Target, a bacterial glutaredoxin family protein: MAEVIVYSADWCGDCVRAKNFLREHNIPFEERNIMMDAKLAEEVVQYNIEAGLGPKRRIPIILHQGNILSEPSNDELAEEFGIRL

Starting design, a 94-residue minibinder: NKLFFFLLFSPKYQEFIKEIMKILIEILKNKDSGKYSEEDPEFLKDLLEAEKEIKKVAKKKGYTDDDVNDAQIDAGAGFGSTKAMIEFFEEVLA

In silico complex, binder last:
């Protein structure tokens, strides 16, 4: 099982920024690209509900150690992964 | 088929989705063809500029930020590949 899961789409600039941040810091992740399967977009809605944002289709969603990060900034990613910027 | 299904389930956004894809399609084609990789800083730069343009169009039409997000998901989700999405919208925009 991957320790980090990223829900993304190819057209999503915030998704590309977040994935590139993880890559730059050598954090491996499994990508779940919502373009591949509409059920993945439904999962995004459920994770946004669970994160307290309501039934929004906001991406990226990043899952790590039971935490749900919805549309995290690079600063929020750095905090989650213990990275000092 | 997919055009009819798409239009049936998102009538609110039909013309807006076309405008979104007019802004994105060449960027997506360049990525799909391998002209830039996902890690290329120019790809991210182009996507972020496109997002600004999309929000500008949305503001003129009275769409909220949530509407923009919903429309982009509707436009892009479930095609099975970037290539399939590009081919679909090339027909729609022709």
């Amino acid at each position: 099982m991957a320790e980090v899961i990223v829900y993304s789409a190819d057209w999503c600039g915030d998704c590309v920024r977040a994935k590139n941040f993880l890559r730059e810091h050598n954090i491996p992740f499994e990508e779940r690209n919502i373009m591949m399967d509409a059920k993945l977009a439904e999962e995004v809605v459920q994770y946004n509900i669970e994160a307290g944002l309501g039934p929004k289709r906001r991406i990226p969603i990043i899952l790590h150690q039971g935490n749900i990060l919805s549309e995290p900034s690079n600063d929020e990613l750095a905090e989650e992964f213990g990275i000092r910027l | 088929n997919k055009l009819f299904f798409f239009l049936l389930f998102s009538p609110k956004y039909q013309e807006f989705i076309k405008e979104i894809m007019k802004i994105l399609i060449e960027i997506l084609k360049n990525k799909d063809s391998g002209k830039y990789s996902e890690e290329d800083p120019e790809f991210l730069k182009d996507l972020l500029e496109a997002e600004k343009e999309i929000k500008k169009v949305a503001k003129k039409k009275g769409y909220t930020d949530d509407d923009v997000n919903d429309a982009q998901i509707d436009a892009g989700a479930g095609f099975g590949s970037t290539k399939a999405m590009i081919e679909f919208f090339e027909e729609v925009l022709a």

The site centred on the target's loop around Asp10 and Trp11. To one side lay a helix carrying Gly13, Val16, Lys19 and Arg23. To the other lay the hydrophobic pair Ile34 and Met35 and a basic loop running from Lys56 to Arg58. Every structure, gain, loss and neutral result described here was computed, not measured.

## Step 1: T82L

The substitution T82L, in the binder's fifth helix, gave a predicted gain. Threonine had hydrogen-bonded to the target's Asp10 and rested against its Met35. Leucine gave up the bond but kept the Met35 contact, which suggests that a larger nonpolar surface beside the methionine was worth more than the hydroxyl. Leu82 entered the working design.

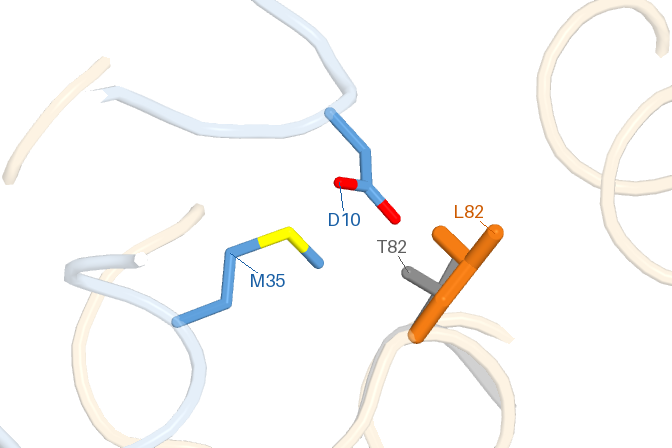
T82L beside target Asp10 and Met35, with the old side chain gray, the new one orange and the target's residues blue. Only one of the repeated predictions is pictured each time, with dashes for its possible hydrogen bonds; some don't hold up in repeat predictions, and the text doesn't count them.

## Step 2: Q72H

Q72H, in the binder's fourth helix, led to a predicted loss. Both side chains lay against the target's Trp11, but with histidine the backbone of binder Gly76 lost its hydrogen bond to that tryptophan. A rigid ring may have fitted this spot less easily than a flexible glutamine. Gln72 stayed.

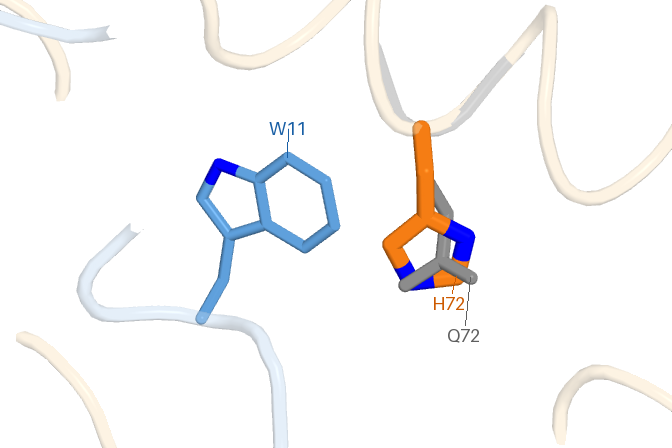
Q72H next to target Trp11.

## Step 3: I73F

One residue along, I73F produced a predicted gain. In the working design, isoleucine had touched the target's Trp11 and Arg57. Phenylalanine kept Arg57 and reached Ile34, Ala41 and Val44, while the Trp11 contact dropped out in this model. The ring probably filled a hydrophobic patch that the shorter side chain could not cover. Phe73 was carried forward.

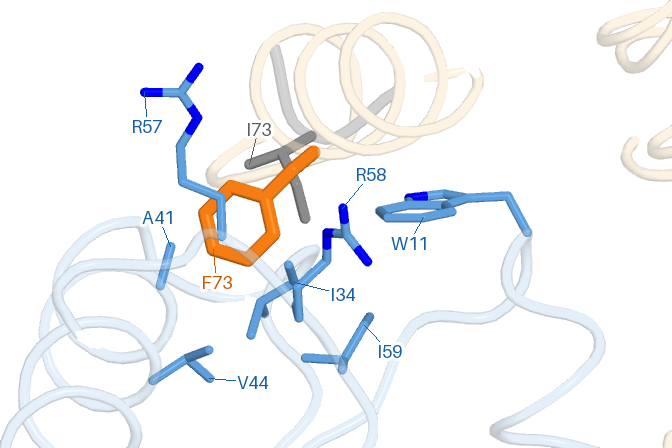
I73F among target Trp11, Ile34, Ala41, Val44, Arg57 and Ile59.

## Step 4: G76H

A predicted loss followed G76H, in the loop after the binder's fourth helix. Glycine had hydrogen-bonded to the target's Trp11 through its backbone, and histidine both bonded to that residue and pressed against it. Those contacts alone did not explain the loss, though the loop may have relied on glycine's flexibility. The glycine was kept.

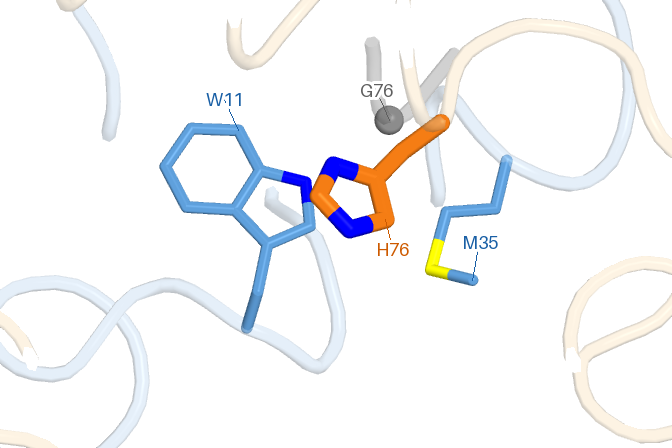
G76H with target Trp11 and Met35.

## Step 5: K31L

K31L, in the binder's second helix, made no appreciable predicted difference. Lysine had leaned on the target's Asp10 and formed a salt bridge with it, whereas leucine offered only the close contact. The charge pair apparently added little, as is common where water competes for both partners. The working design retained Lys31.

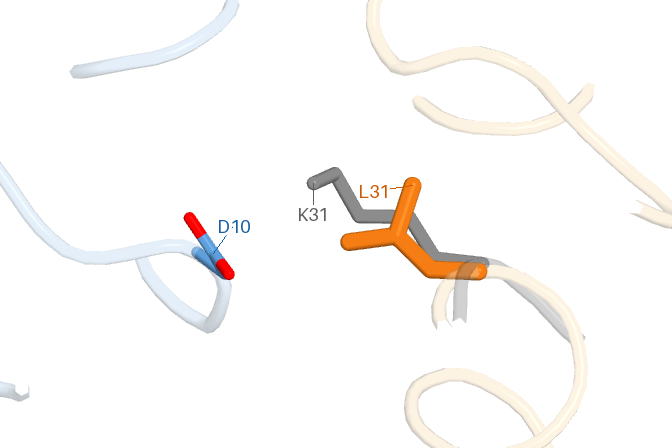
K31L beside target Asp10.

## Step 6: D66N

Changing the binder's fourth helix with D66N brought a predicted loss. Aspartate's salt bridge to the target's Arg58 became a hydrogen bond from asparagine, and no other contact changed. Because the two side chains are nearly the same shape, the likely cause was the missing negative charge opposite a basic loop. Asp66 remained.

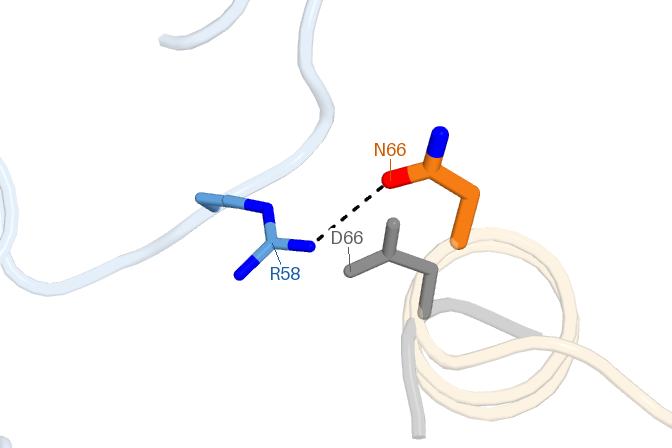
D66N facing target Arg58.

## Step 7: M85V

With M85V, in the binder's fifth helix, came a predicted gain. Methionine had touched the target's Trp11 and Met35, while the shorter valine touched only Met35. Elsewhere, binder Leu24 now met Trp11, and binder Leu28 met the target's Asp10. Trimming the side chain may have let these neighbours settle closer to the target. Val85 joined the working design.

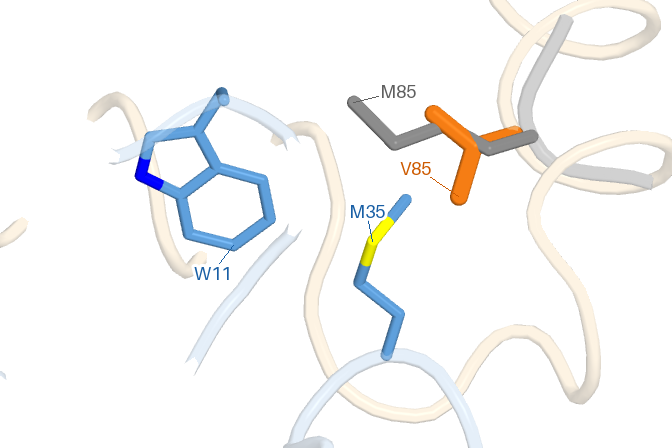
M85V near target Trp11 and Met35.

## Step 8: L44F

The prediction was essentially unchanged by L44F, in the binder's third helix. Leucine and phenylalanine both lay across the target's Gly13, Val16 and Arg17. The ring found no new partners, so this helical surface seemed to tolerate extra bulk without rewarding it. Leu44 was left in place.

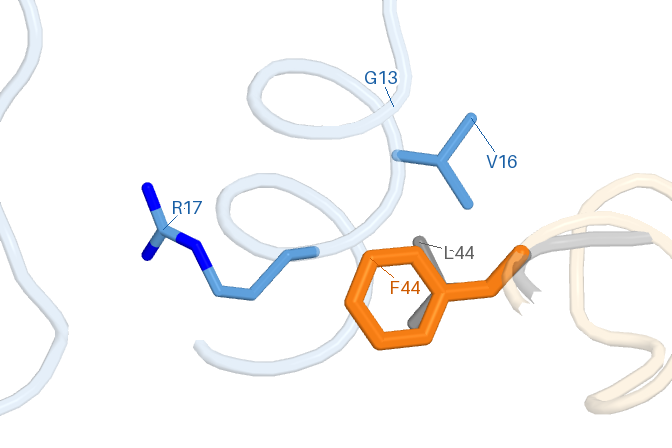
L44F against target Gly13, Val16 and Arg17.

## Step 9: L82F

L82F caused a large predicted loss. Like leucine, phenylalanine rested on the target's Met35, but it also pushed against Asp10, and binder Leu48 lost touch with the target's Gly13. Taken with the first step, this suggested a space that suited a medium aliphatic side chain and was crowded by an aromatic ring. The working design kept its leucine.

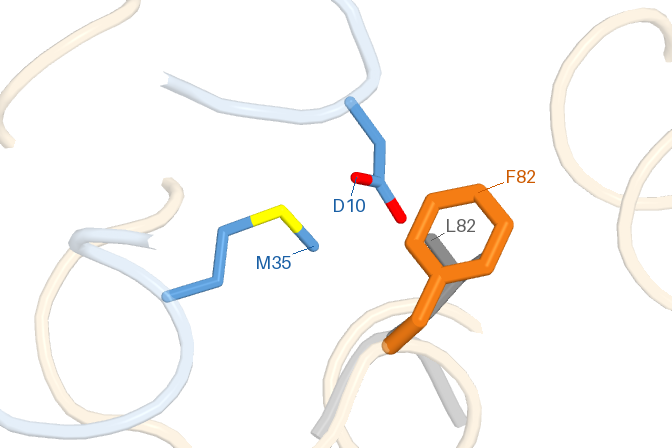
L82F with target Asp10 and Met35.

## Step 10: E38R

Reversing a charge with E38R, in the loop between the binder's second and third helices, resulted in a large predicted loss. Glutamate had sat near the target's acidic Asp10 and Glu31, but it had also touched Val16 and formed salt bridges with Lys19 and Arg23. Arginine lost all of these and placed a positive charge near Arg23. Trading attraction for repulsion was the probable cause, and binder Lys31 also came away from Asp10. Glu38 stayed.

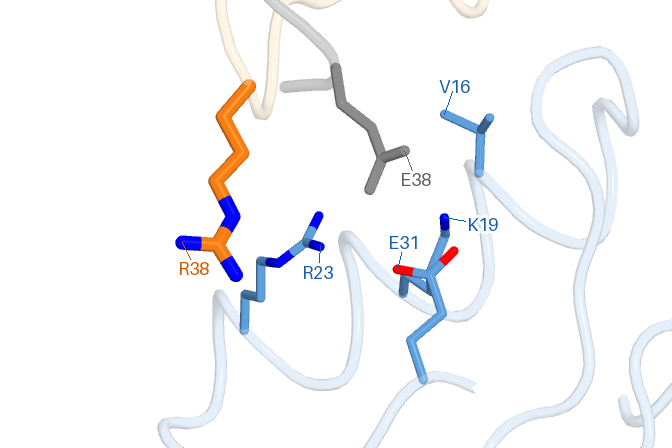
E38R near target Val16, Lys19, Arg23 and Glu31.

## Step 11: K31Y

K31Y was predicted to be neutral. Tyrosine stayed in contact with the target's Asp10 but could not reproduce lysine's salt bridge. As with leucine earlier, the binder seemed able to spare that charge pair, and the aromatic ring offered no evident advantage. Lysine was retained.

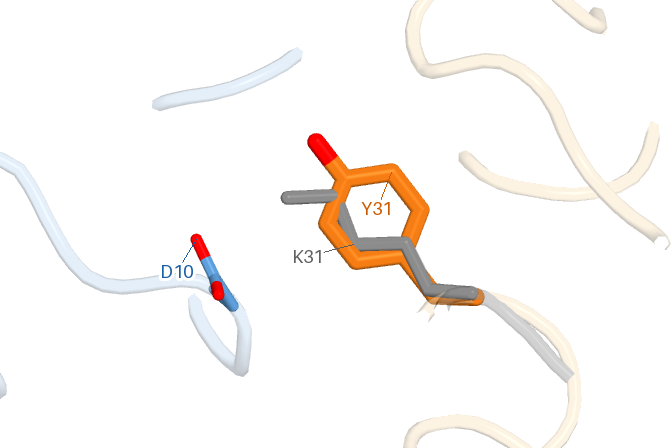
K31Y beside target Asp10.

## Step 12: K31L

Tried again, now in a working design containing Val85, K31L yielded neither a predicted gain nor a loss. Leucine once more touched the target's Asp10 without the salt bridge. Basic, aliphatic and aromatic side chains had all fared alike, marking this binder position as tolerant. It remained Lys31.

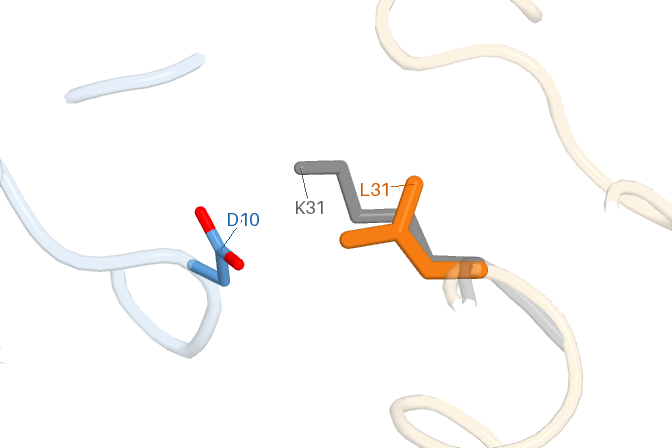
K31L, in the design containing Val85, beside target Asp10.

## Step 13: E38D

Shortening the binder's loop side chain with E38D had little predicted effect. Aspartate preserved the salt bridges to the target's Lys19 and Arg23, while losing the Val16 contact and moving clear of Asp10. Set against the arginine result, this implied that negative charge mattered more here than length. The working design kept glutamate.

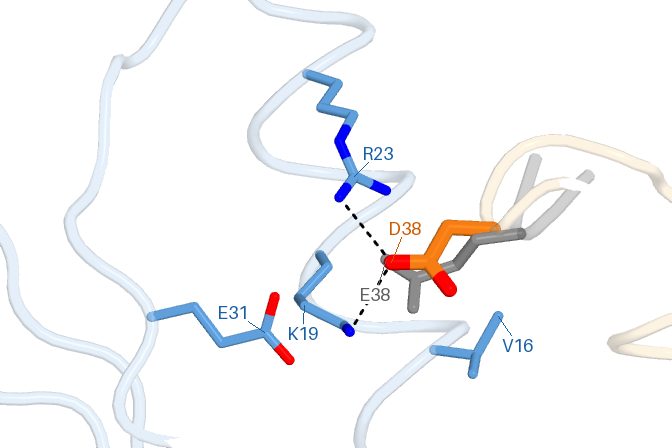
E38D near target Val16, Lys19, Arg23 and Glu31.

## Step 14: G78I

G78I, in the loop before the binder's fifth helix, gave a large predicted loss. Glycine had made backbone-to-backbone hydrogen bonds with the target's Ile34 and Met35, whereas isoleucine held no consistent contact with the target at all. A side chain branched close to the backbone restricts its conformation, and probably prevented the loop from making that close approach. Gly78 was kept.

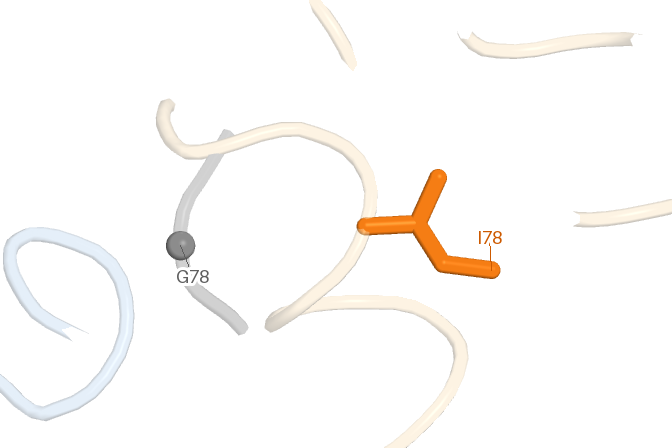
G78I with the old binder overlaid on the new pose, where no target residue is near enough to be drawn.

## Step 15: F79W

Next door in the same binder loop, F79W left the prediction about level. Phenylalanine and tryptophan made the same backbone hydrogen bond to the target's Met35, and nothing else shifted. Since the contact ran through the main chain, the choice of ring presumably mattered little. Phe79 stayed.

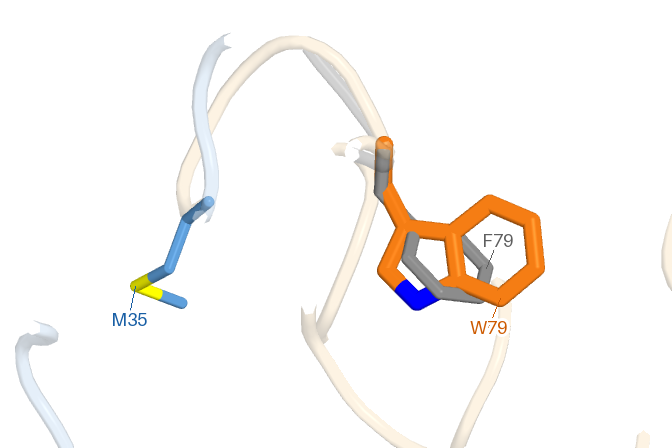
F79W next to target Met35.

## Step 16: D70W

The outcome of D70W, in the binder's fourth helix, was a predicted loss. Aspartate had engaged the target's Arg57 through a backbone hydrogen bond and a salt bridge. Tryptophan kept the backbone bond and lay against the arginine, but carried no charge. Aromatic rings can pair well with arginine, yet here the acid appeared to be the better partner, and Asp70 was retained.

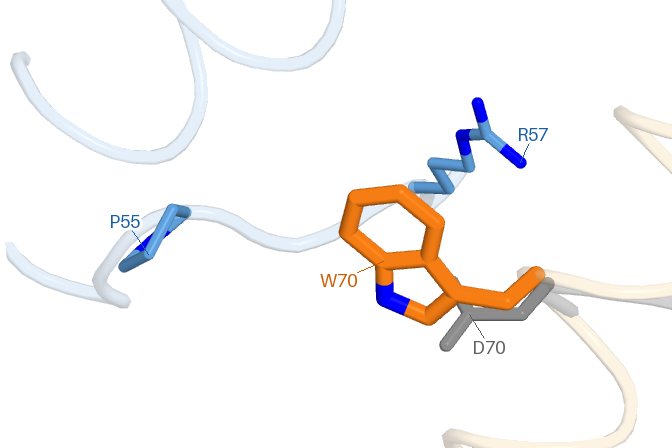
D70W with target Pro55 and Arg57.

## Step 17: A77V

A77V, in the binder's glycine-rich loop, led to a large predicted loss. Alanine had only grazed the target's Trp11, Ile34, Met35 and Ala41. Valine sat firmly against Ile34, Ala38 and Ala41, but binder Leu24 and Leu48 lost their respective contacts with the target's Trp11 and Gly13. The added bulk may have acted as a wedge, shifting the binder on the site. Ala77 remained.

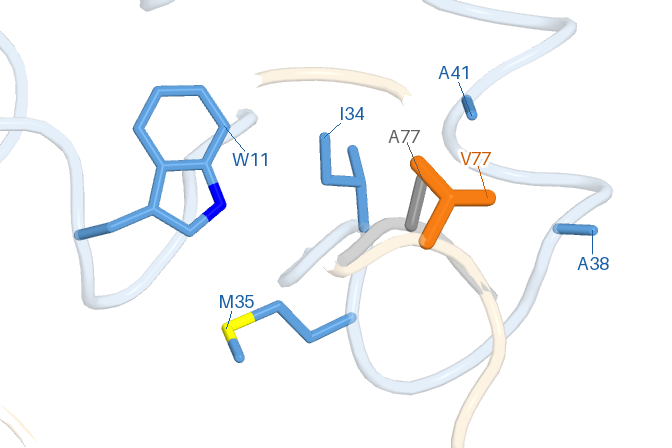
A77V among target Trp11, Ile34, Met35, Ala38 and Ala41.

## The final design

The best design combined T82L, I73F and M85V. It showed a large predicted gain over the start, and its interface was modelled with confidence.

Final sequence: NKLFFFLLFSPKYQEFIKEIMKILIEILKNKDSGKYSEEDPEFLKDLLEAEKEIKKVAKKKGYTDDDVNDAQFDAGAGFGSLKAVIEFFEEVLA

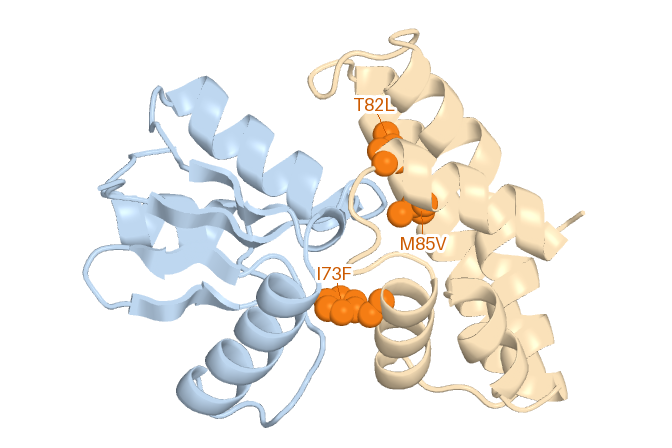
The final complex, with the target pale blue, the binder pale orange and the side chains that differ from the start as orange spheres.

## What this target wants

The predictions favored a hydrophobic centre with carefully sized side chains. Phenylalanine at binder position 73 spanned the target's Trp11, Ile34, Ala41, Val44, Arg57 and Ile59 in the final model. Against the target's Met35, leucine suited position 82 and valine suited 85. Binder Leu24, Leu28, Leu47 and Gln72 surrounded the target's Trp11, and of these only position 72 was varied, with glutamine preferred to histidine.

They also favored small residues at binder positions 76 to 78, in the loop whose backbone bonded to the target's Ile34 and Met35. Acids were preferred opposite the target's basic patches: glutamate or aspartate at 38 for Lys19 and Arg23, and aspartate at 66 and 70 for Lys56 through Arg58. Binder positions 31, 44 and 79 tolerated the alternatives tried.

The changes to avoid, by these predictions, were removing or reversing those negative charges, enlarging Gly76, Ala77 or Gly78, and putting phenylalanine at 82. Extra contact from a larger side chain was no guarantee of a predicted gain.